# Mutational analysis of an antibody Fv against a *Streptomyces* ferredoxin

The target was a ferredoxin from *Streptomyces*.

Target sequence: MSGRPDADRDTSAAAPESGAGTQTWRVRVDATACMGTGICAGVAPGRFRVRDGVSHPTDEFVPPTQQVVDAAESCPLEAISVTHRDTGARIAPEE

Starting Fv, numbered sequentially along each chain: VH: QVQLVQSGAEVKKPGASVKVSCKAFGYTFTDFPIHWVRQAPGQGLEWVGWINPGLGFTNYAQKFQGRVTMTRDTSISTAYMELSRLRSDDTAVYYCARRRFLEYAFAIWGQGTMVTVSS VL: DIQMTQSPSSVSASVGDRVTIACRASESVRIWVNWYQQRPGKAPQLLIYAASNLESGVPSRFSGSGSGTDFTLTINSLQPEDFATYYCQQVSKYPLTFGGGTKLEIK

Computed backbone of the complex, before any changes:
Amino acid sequence: MSGRPDADRDTSAAAPESGAGTQTWRVRVDATACMGTGICAGVAPGRFRVRDGVSHPTDEFVPPTQQVVDAAESCPLEAISVTHRDTGARIAPEE
Amino acid sequence: QVQLVQSGAEVKKPGASVKVSCKAFGYTFTDFPIHWVRQAPGQGLEWVGWINPGLGFTNYAQKFQGRVTMTRDTSISTAYMELSRLRSDDTAVYYCARRRFLEYAFAIWGQGTMVTVSS
Amino acid sequence: DIQMTQSPSSVSASVGDRVTIACRASESVRIWVNWYQQRPGKAPQLLIYAASNLESGVPSRFSGSGSGTDFTLTINSLQPEDFATYYCQQVSKYPLTFGGGTKLEIK
Repeated sequence: MSGRPDADRDTSAAAPESGAGTQTWRVRVDATACMGTGICAGVAPGRFRVRDGVSHPTDEFVPPTQQVVDAAESCPLEAISVTHRDTGARIAPEE
Repeated sequence: QVQLVQSGAEVKKPGASVKVSCKAFGYTFTDFPIHWVRQAPGQGLEWVGWINPGLGFTNYAQKFQGRVTMTRDTSISTAYMELSRLRSDDTAVYYCARRRFLEYAFAIWGQGTMVTVSS
Repeated sequence: DIQMTQSPSSVSASVGDRVTIACRASESVRIWVNWYQQRPGKAPQLLIYAASNLESGVPSRFSGSGSGTDFTLTINSLQPEDFATYYCQQVSKYPLTFGGGTKLEIK
């Protein structure tokens, strides 16, 4: 009935092709702090999208990128956090 | 025109709860948080918290944690603030407010709802 | 919590005067201070956002300045409609907090 399930299913979910070794930063948004102004998407184009009044990172893991730091620093309410992927150490915003 | 219209004045006894409504007009309700700010008679302004109407996330000032619940009904573009276990020092005008389009300041305010808590 | 200390708590002034109201934050809030005007029995109205930006429709006799911890609202050439209470507000850290207010009265 269903033809070749194993061969046909290999590509739909298998290929996170991103360079995980170079994407050493983790970007998160605290939805209880974010007021959804869209400033982060303006400061870091392509890195954030605002939907339903909340900012969302387009990718959770990113290479070290100044625009992402700038976006985190642009939020007065510290809704955006940037940390080292492996250690959890804070990169932005600075305390 | 963008506006926020609140429910009418309430008189409550200590220990009761009150639920104030804030209906939004003239904009996409789910795009902006609704903040609640109160003002006791003759006193200054005090931030209570906010609700994100799109996803229902909330942020409450610690002072009100455990007594305040903010909700919304997106089908009628209405936010609600419920304050429980009322006491006389909860007597205040309660405002809802919305931020500017691209900033954090409160550019749009409801007309206020007087809540009186007395024996 | 960041405390916002406004001074003076009240001021008496005449039409045409220049009035300056100060607001000091207990820690740096960078530029994230707003100013509101409130007439008796009315909701607050936004005057200034992000320390120095004049809200649309607000007369140019109002201006704001400051950064860090020290902020001022200035009203040049006071008009009869300016007699109200003024509040600063920080939006740098939760909980959002207001100054105690400055009541501006006609002399």

Nothing was measured at the bench, and all structures and effects on binding are computational predictions.

## VH P33H

Mutating VH P33 to histidine produced a large predicted loss. This CDR-H1 proline rested against target M35, whereas the histidine variant could not be placed on the target with confidence. A larger, polar ring may have been hard to accommodate in these surroundings. The starting Fv remained the working design.

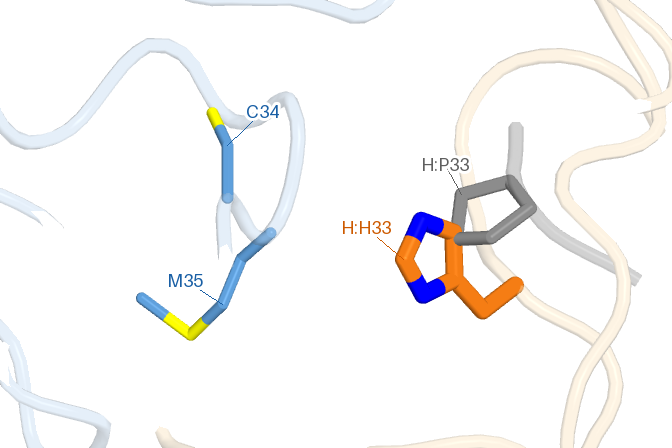
VH P33H beside target C34 and M35, with the old side chain in gray, the new one in orange and target residues in blue. Throughout, dashed lines are the polar contacts of just the one model drawn; the text follows the consensus of the predictions, so the two can differ.

## VH Y104R

The predicted effect of VH Y104R was strongly negative. In CDR-H3, the tyrosine lay against target M35, T37, I39, P76 and L77 and hydrogen-bonded to T37. With arginine, no reliable complex emerged, plausibly because this largely nonpolar patch offered little to compensate a buried charge.

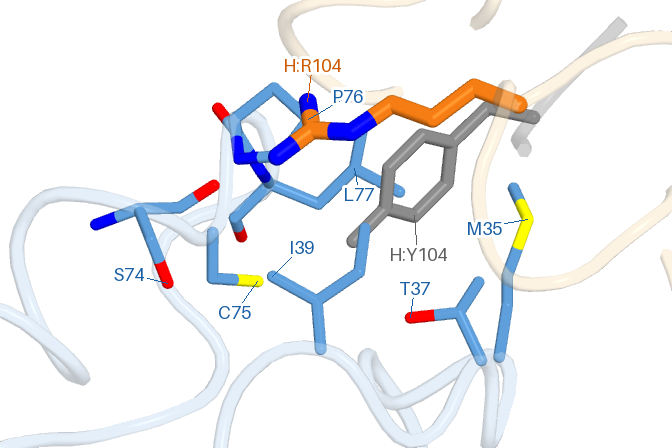
VH Y104R laid onto the earlier design's pose, with target M35, T37, I39, P76 and L77.

## VH E103Y

VH E103Y gave a large predicted loss. The CDR-H3 glutamate only grazed target T37, yet replacing it left the binding mode uncertain. So slight a contact did not explain the result.

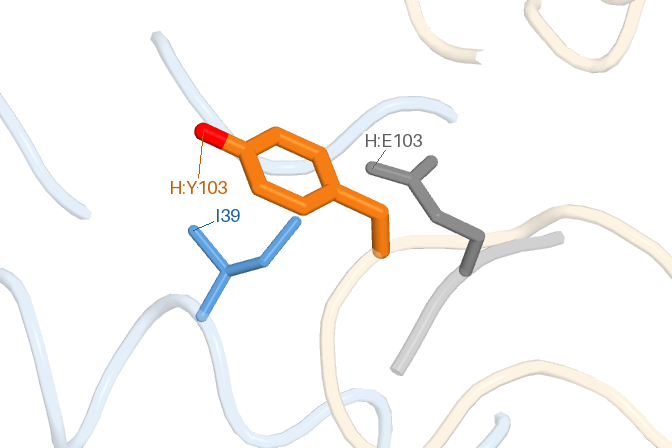
VH E103Y shown with target I39.

## VH T58Y

Predicted binding was essentially unchanged by VH T58Y. Threonine and tyrosine alike made only glancing contact with target T32, which suggested that this CDR-H2 side chain contributed little to the interface. The working design kept threonine.

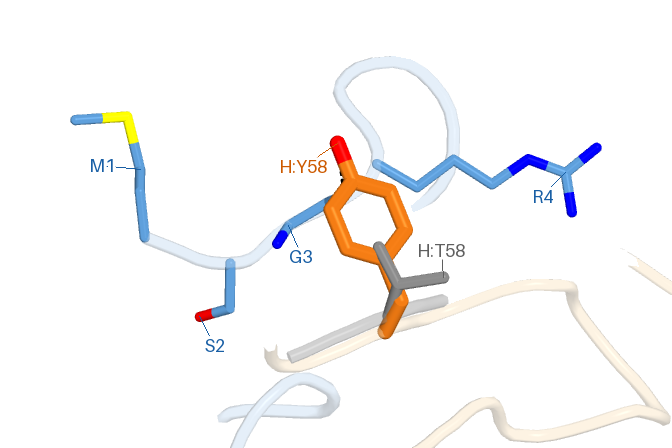
VH T58Y with the old binder laid onto the new pose, showing target M1, S2, G3 and R4.

## VL Y94I

A large predicted loss followed the mutation VL Y94I. From CDR-L3, the tyrosine hydrogen-bonded to the backbone of target A33 and pressed against A33, M35 and L77. The isoleucine variant had no well-defined placement. Hydrophobic character alone was apparently insufficient, since isoleucine lacks the tyrosine's reach, flat ring and hydroxyl.

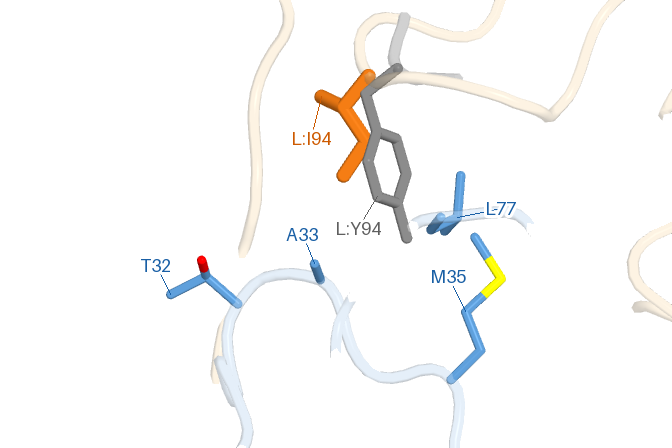
VL Y94I near target T32, A33, M35 and L77.

## VH R99I

VH R99I brought a predicted gain and entered the working design. The CDR-H3 arginine had hydrogen-bonded to the backbone of target M35 and G36 while lying against M35 and T37. Isoleucine kept the packing and gave up the bonds.

Further along the loop, VH F101 now met target T37, and VH L102 formed a backbone-to-backbone hydrogen bond with T37 and settled against G38. VH H35 and VL Y94 both lost contact with target M35. The shorter, uncharged side chain probably let CDR-H3 fit more closely against the target loop, outweighing what was lost.

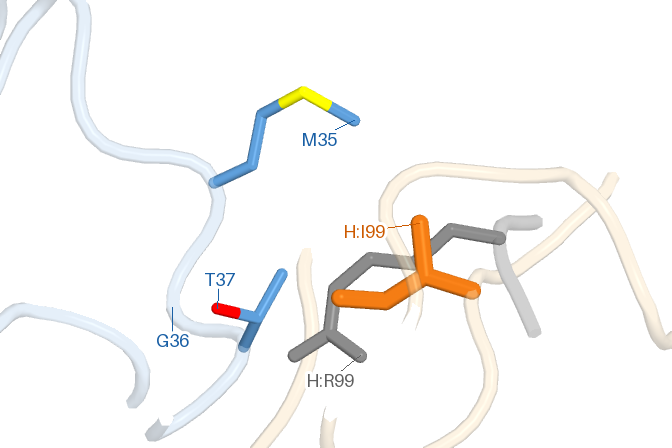
VH R99I alongside target M35, G36 and T37.

## VH N52M

For VH N52M, the predicted effect was strongly negative. The CDR-H2 asparagine had formed hydrogen bonds to the backbone of target D52 and G53, and the methionine variant yielded no dependable model of the complex. Exposed loop backbone generally needs polar partners when it is covered, a role methionine was unlikely to fill.

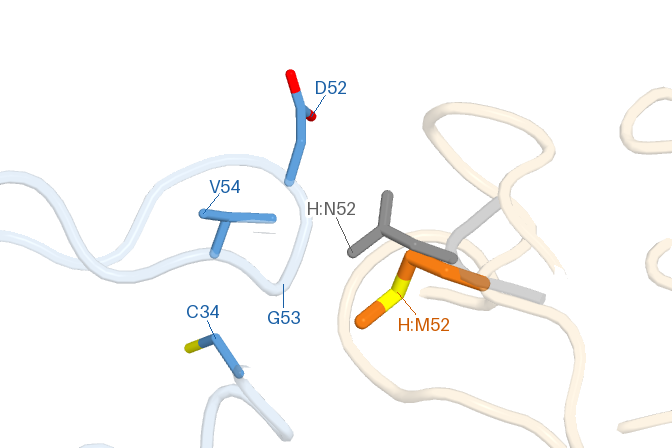
VH N52M with target C34, D52, G53 and V54.

## VH P33Y

VH P33Y resulted in a large predicted loss and was set aside. Where proline had simply touched target M35, tyrosine hydrogen-bonded to the backbone of A31 and C34 and lay against C34, M35 and V54. VH H35 also regained target M35.

However, VH W50 lost its packing with target A33, and VH N52 its bond to target G53. The bulky ring may have made its contacts at the expense of the fit of neighbouring CDR-H2. A side chain can look well engaged while the complex as a whole fares worse.

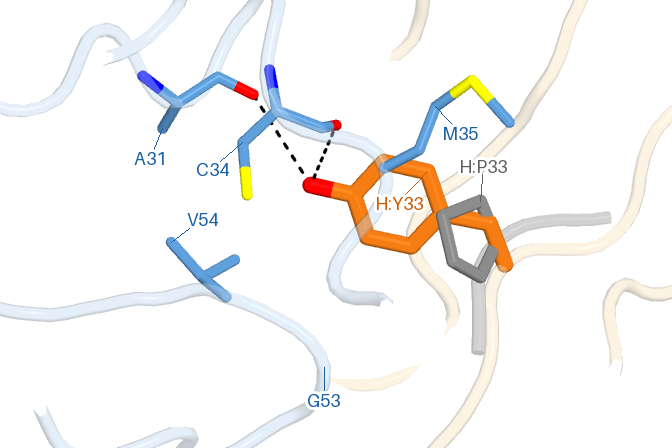
VH P33Y among target A31, C34, M35, G53 and V54.

## VL S92G

VL S92G was predicted to be neutral and was not retained. With either residue, this CDR-L3 position only brushed target P76 and L77. VL R30 gained a salt bridge with target E73 but lost a hydrogen bond to the backbone of P76, changes that may have offset each other.

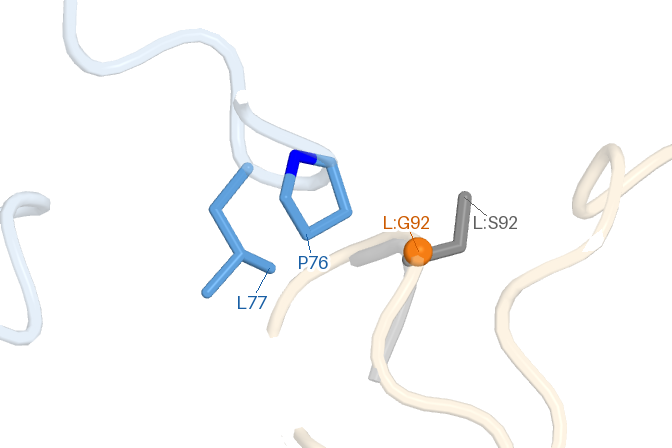
VL S92G next to target P76 and L77.

## VH Y104F

The mutation VH Y104F led to a predicted loss, so tyrosine stayed. Phenylalanine preserved the packing against target M35, T37, I39 and P76 but could not hydrogen-bond to T37. This suggested that an aromatic ring in this position was better tolerated when it supplied a polar partner for the threonine.

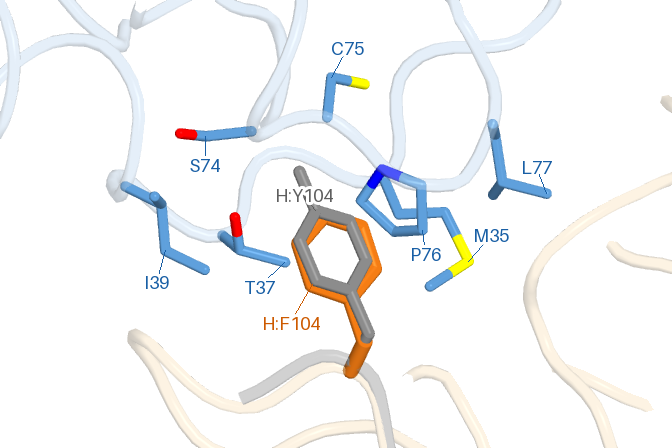
VH Y104F with target M35, T37, I39, P76 and L77.

## VH F101M

VH F101M made no appreciable difference to predicted binding. The phenylalanine had rested on target T37, which methionine scarcely reached, so this side-chain contact appeared to matter little. Phenylalanine remained in the working design.

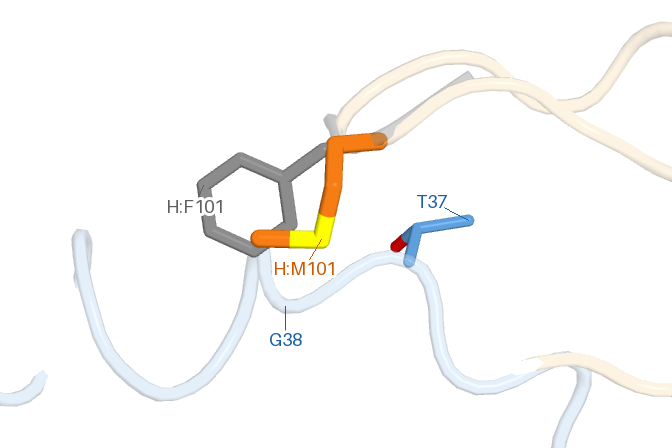
VH F101M beside target T37 and G38.

## VH P33H with VH I99

Made in the working design carrying VH I99, VH P33H gave a predicted gain and was carried forward. Histidine maintained the proline's contact with target M35 and added a hydrogen bond to the backbone of C34. Meanwhile, VH N52 lost its bond to target G53, and VH I99 no longer touched target M35.

The same mutation had caused a large predicted loss in the starting Fv, which differed only in having VH R99. Both positions contacted target M35, so histidine and arginine may have competed for space there. Histidine is also smaller than tyrosine, which may explain why it reached the target backbone without costing VH W50 a contact.

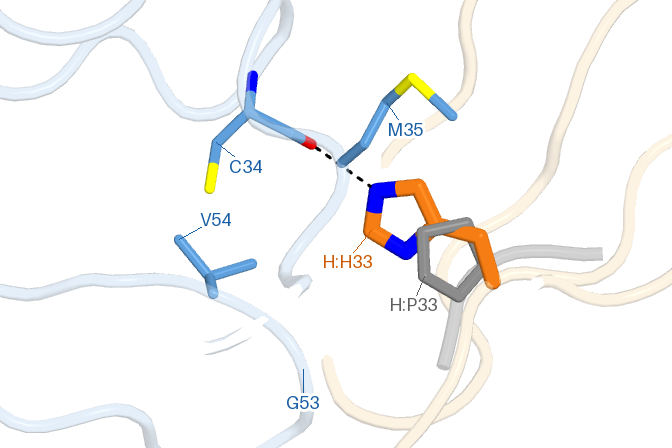
VH P33H shown with target C34, M35, G53 and V54.

## VH Y104A

The predicted effect of VH Y104A was strongly positive, and the variant became the working design. Alanine kept the contact with target P76 but gave up the tyrosine's packing against M35, T37 and I39 and its hydrogen bond to T37. Elsewhere, VH H35 returned to target M35, VH F101 reached target V50, and VL R30 bonded to the backbone of target C75. VH L55 parted from target D52, and VH L102 from target I39.

Removing the ring may have allowed the surrounding loops to settle more favorably. On that reading, phenylalanine had kept the bulk without the compensating hydrogen bond, and arginine had combined bulk with charge. Those variants were made in earlier working designs, however, so the comparison was indirect.

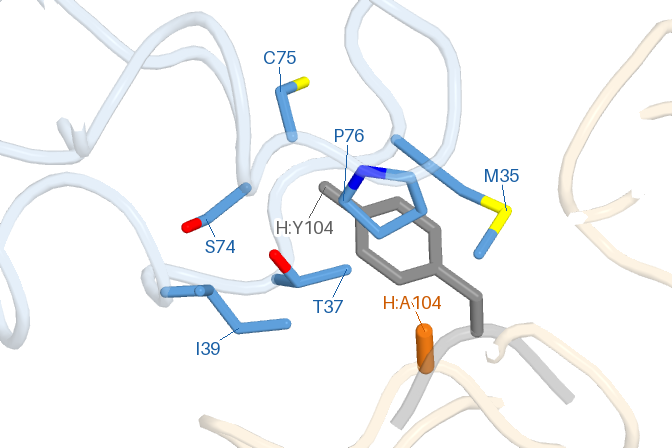
VH Y104A with target M35, T37, I39, S74, C75 and P76.

## VH N52Q

VH N52Q left predicted binding about where it was, and asparagine was kept. Glutamine preserved the hydrogen bond to the backbone of target D52. Taken with the methionine variant, this implied that a polar amide mattered more than exact side-chain length.

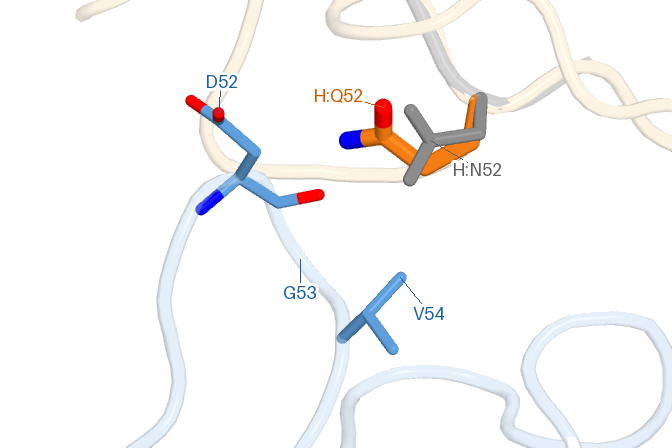
VH N52Q near target D52, G53 and V54.

## VH N59D

Neither a gain nor a loss was predicted for VH N59D, which was not adopted. The CDR-H2 asparagine had hydrogen-bonded to the backbone of target T32, whereas aspartate made no persistent contact with the target. That bond therefore seemed dispensable.

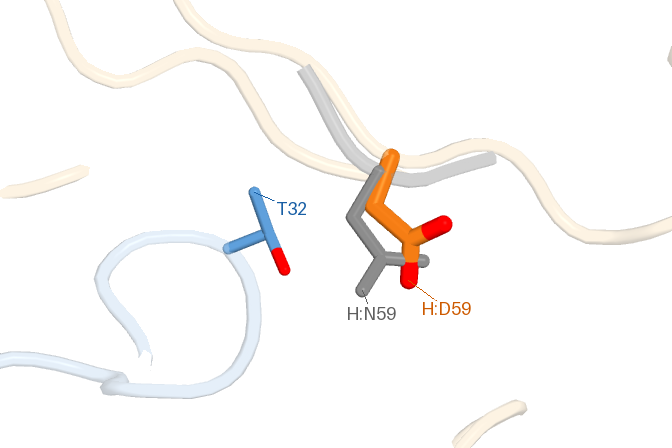
VH N59D beside target T32.

## VH F101E

The predicted effect of VH F101E was negligible, and the working design was unchanged. Phenylalanine had lain against target T37, G38 and V50, while glutamate only skimmed T37. Like the methionine variant, this pointed to a tolerant position. It also suggested that the contact with target V50 was not the main source of the predicted gain from VH Y104A.

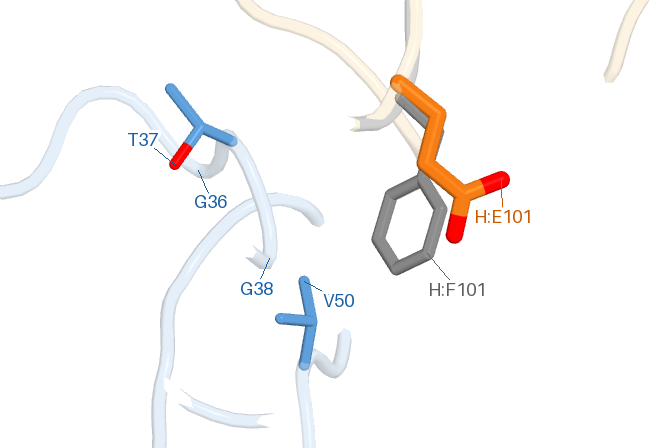
VH F101E with target G36, T37, G38 and V50.

## VH P33H, R99I and Y104A together

The best design overall carried VH P33H, R99I and Y104A, with VL unaltered. It showed a large predicted gain over the starting Fv, and its interface was modelled with confidence.

Final sequence: VH: QVQLVQSGAEVKKPGASVKVSCKAFGYTFTDFHIHWVRQAPGQGLEWVGWINPGLGFTNYAQKFQGRVTMTRDTSISTAYMELSRLRSDDTAVYYCARIRFLEAAFAIWGQGTMVTVSS VL: DIQMTQSPSSVSASVGDRVTIACRASESVRIWVNWYQQRPGKAPQLLIYAASNLESGVPSRFSGSGSGTDFTLTINSLQPEDFATYYCQQVSKYPLTFGGGTKLEIK

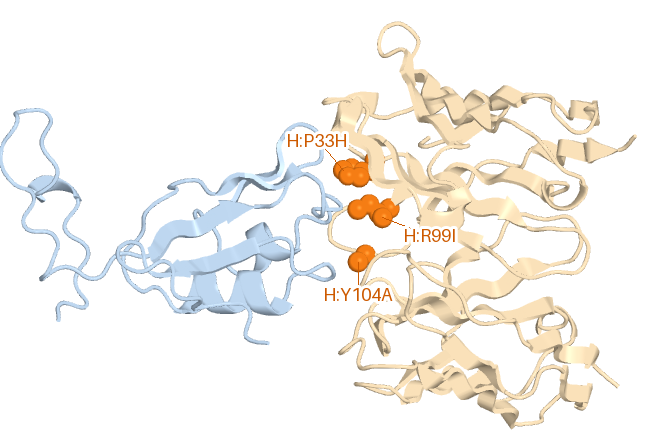
The whole final complex, with the target in pale blue, the binder in pale orange and the side chains that differ from the start as orange spheres.

## What the predictions favored

The predictions favored a binder that followed the target's loops at A31–G38, D52 and C75–E78, combining hydrogen bonds to their backbone with packing around M35 and P76. The bonds linked VH H33 to target C34, VH N52 to target D52, the backbone of VH L102 to target T37, VL Y94 to target A33, and VL R30 to target E73, C75 and P76. Aromatic packing came from VH H33 and H35 on target M35, VH W50 and F57 on target T32 and A31, and VL W32 on target I39 and P76, although most of these rings were never mutated.

The preferred side chains were a compact hydrophobic one at VH 99, histidine at VH 33 provided that VH I99 was present, and, in that setting, alanine at VH 104. An amide at VH 52 and tyrosine at VL 94 were worth preserving, as was VH E103 despite its marginal contact. VH 58, 59 and 101 and VL 92 tolerated the mutations tried.

The predictions argued against tyrosine at VH 33 or 103, methionine at VH 52, isoleucine at VL 94, arginine or phenylalanine at VH 104, and the pairing of VH H33 with VH R99. Overall, they favored side chains that appeared to let neighbouring loops fit the target, even when those side chains made less contact themselves.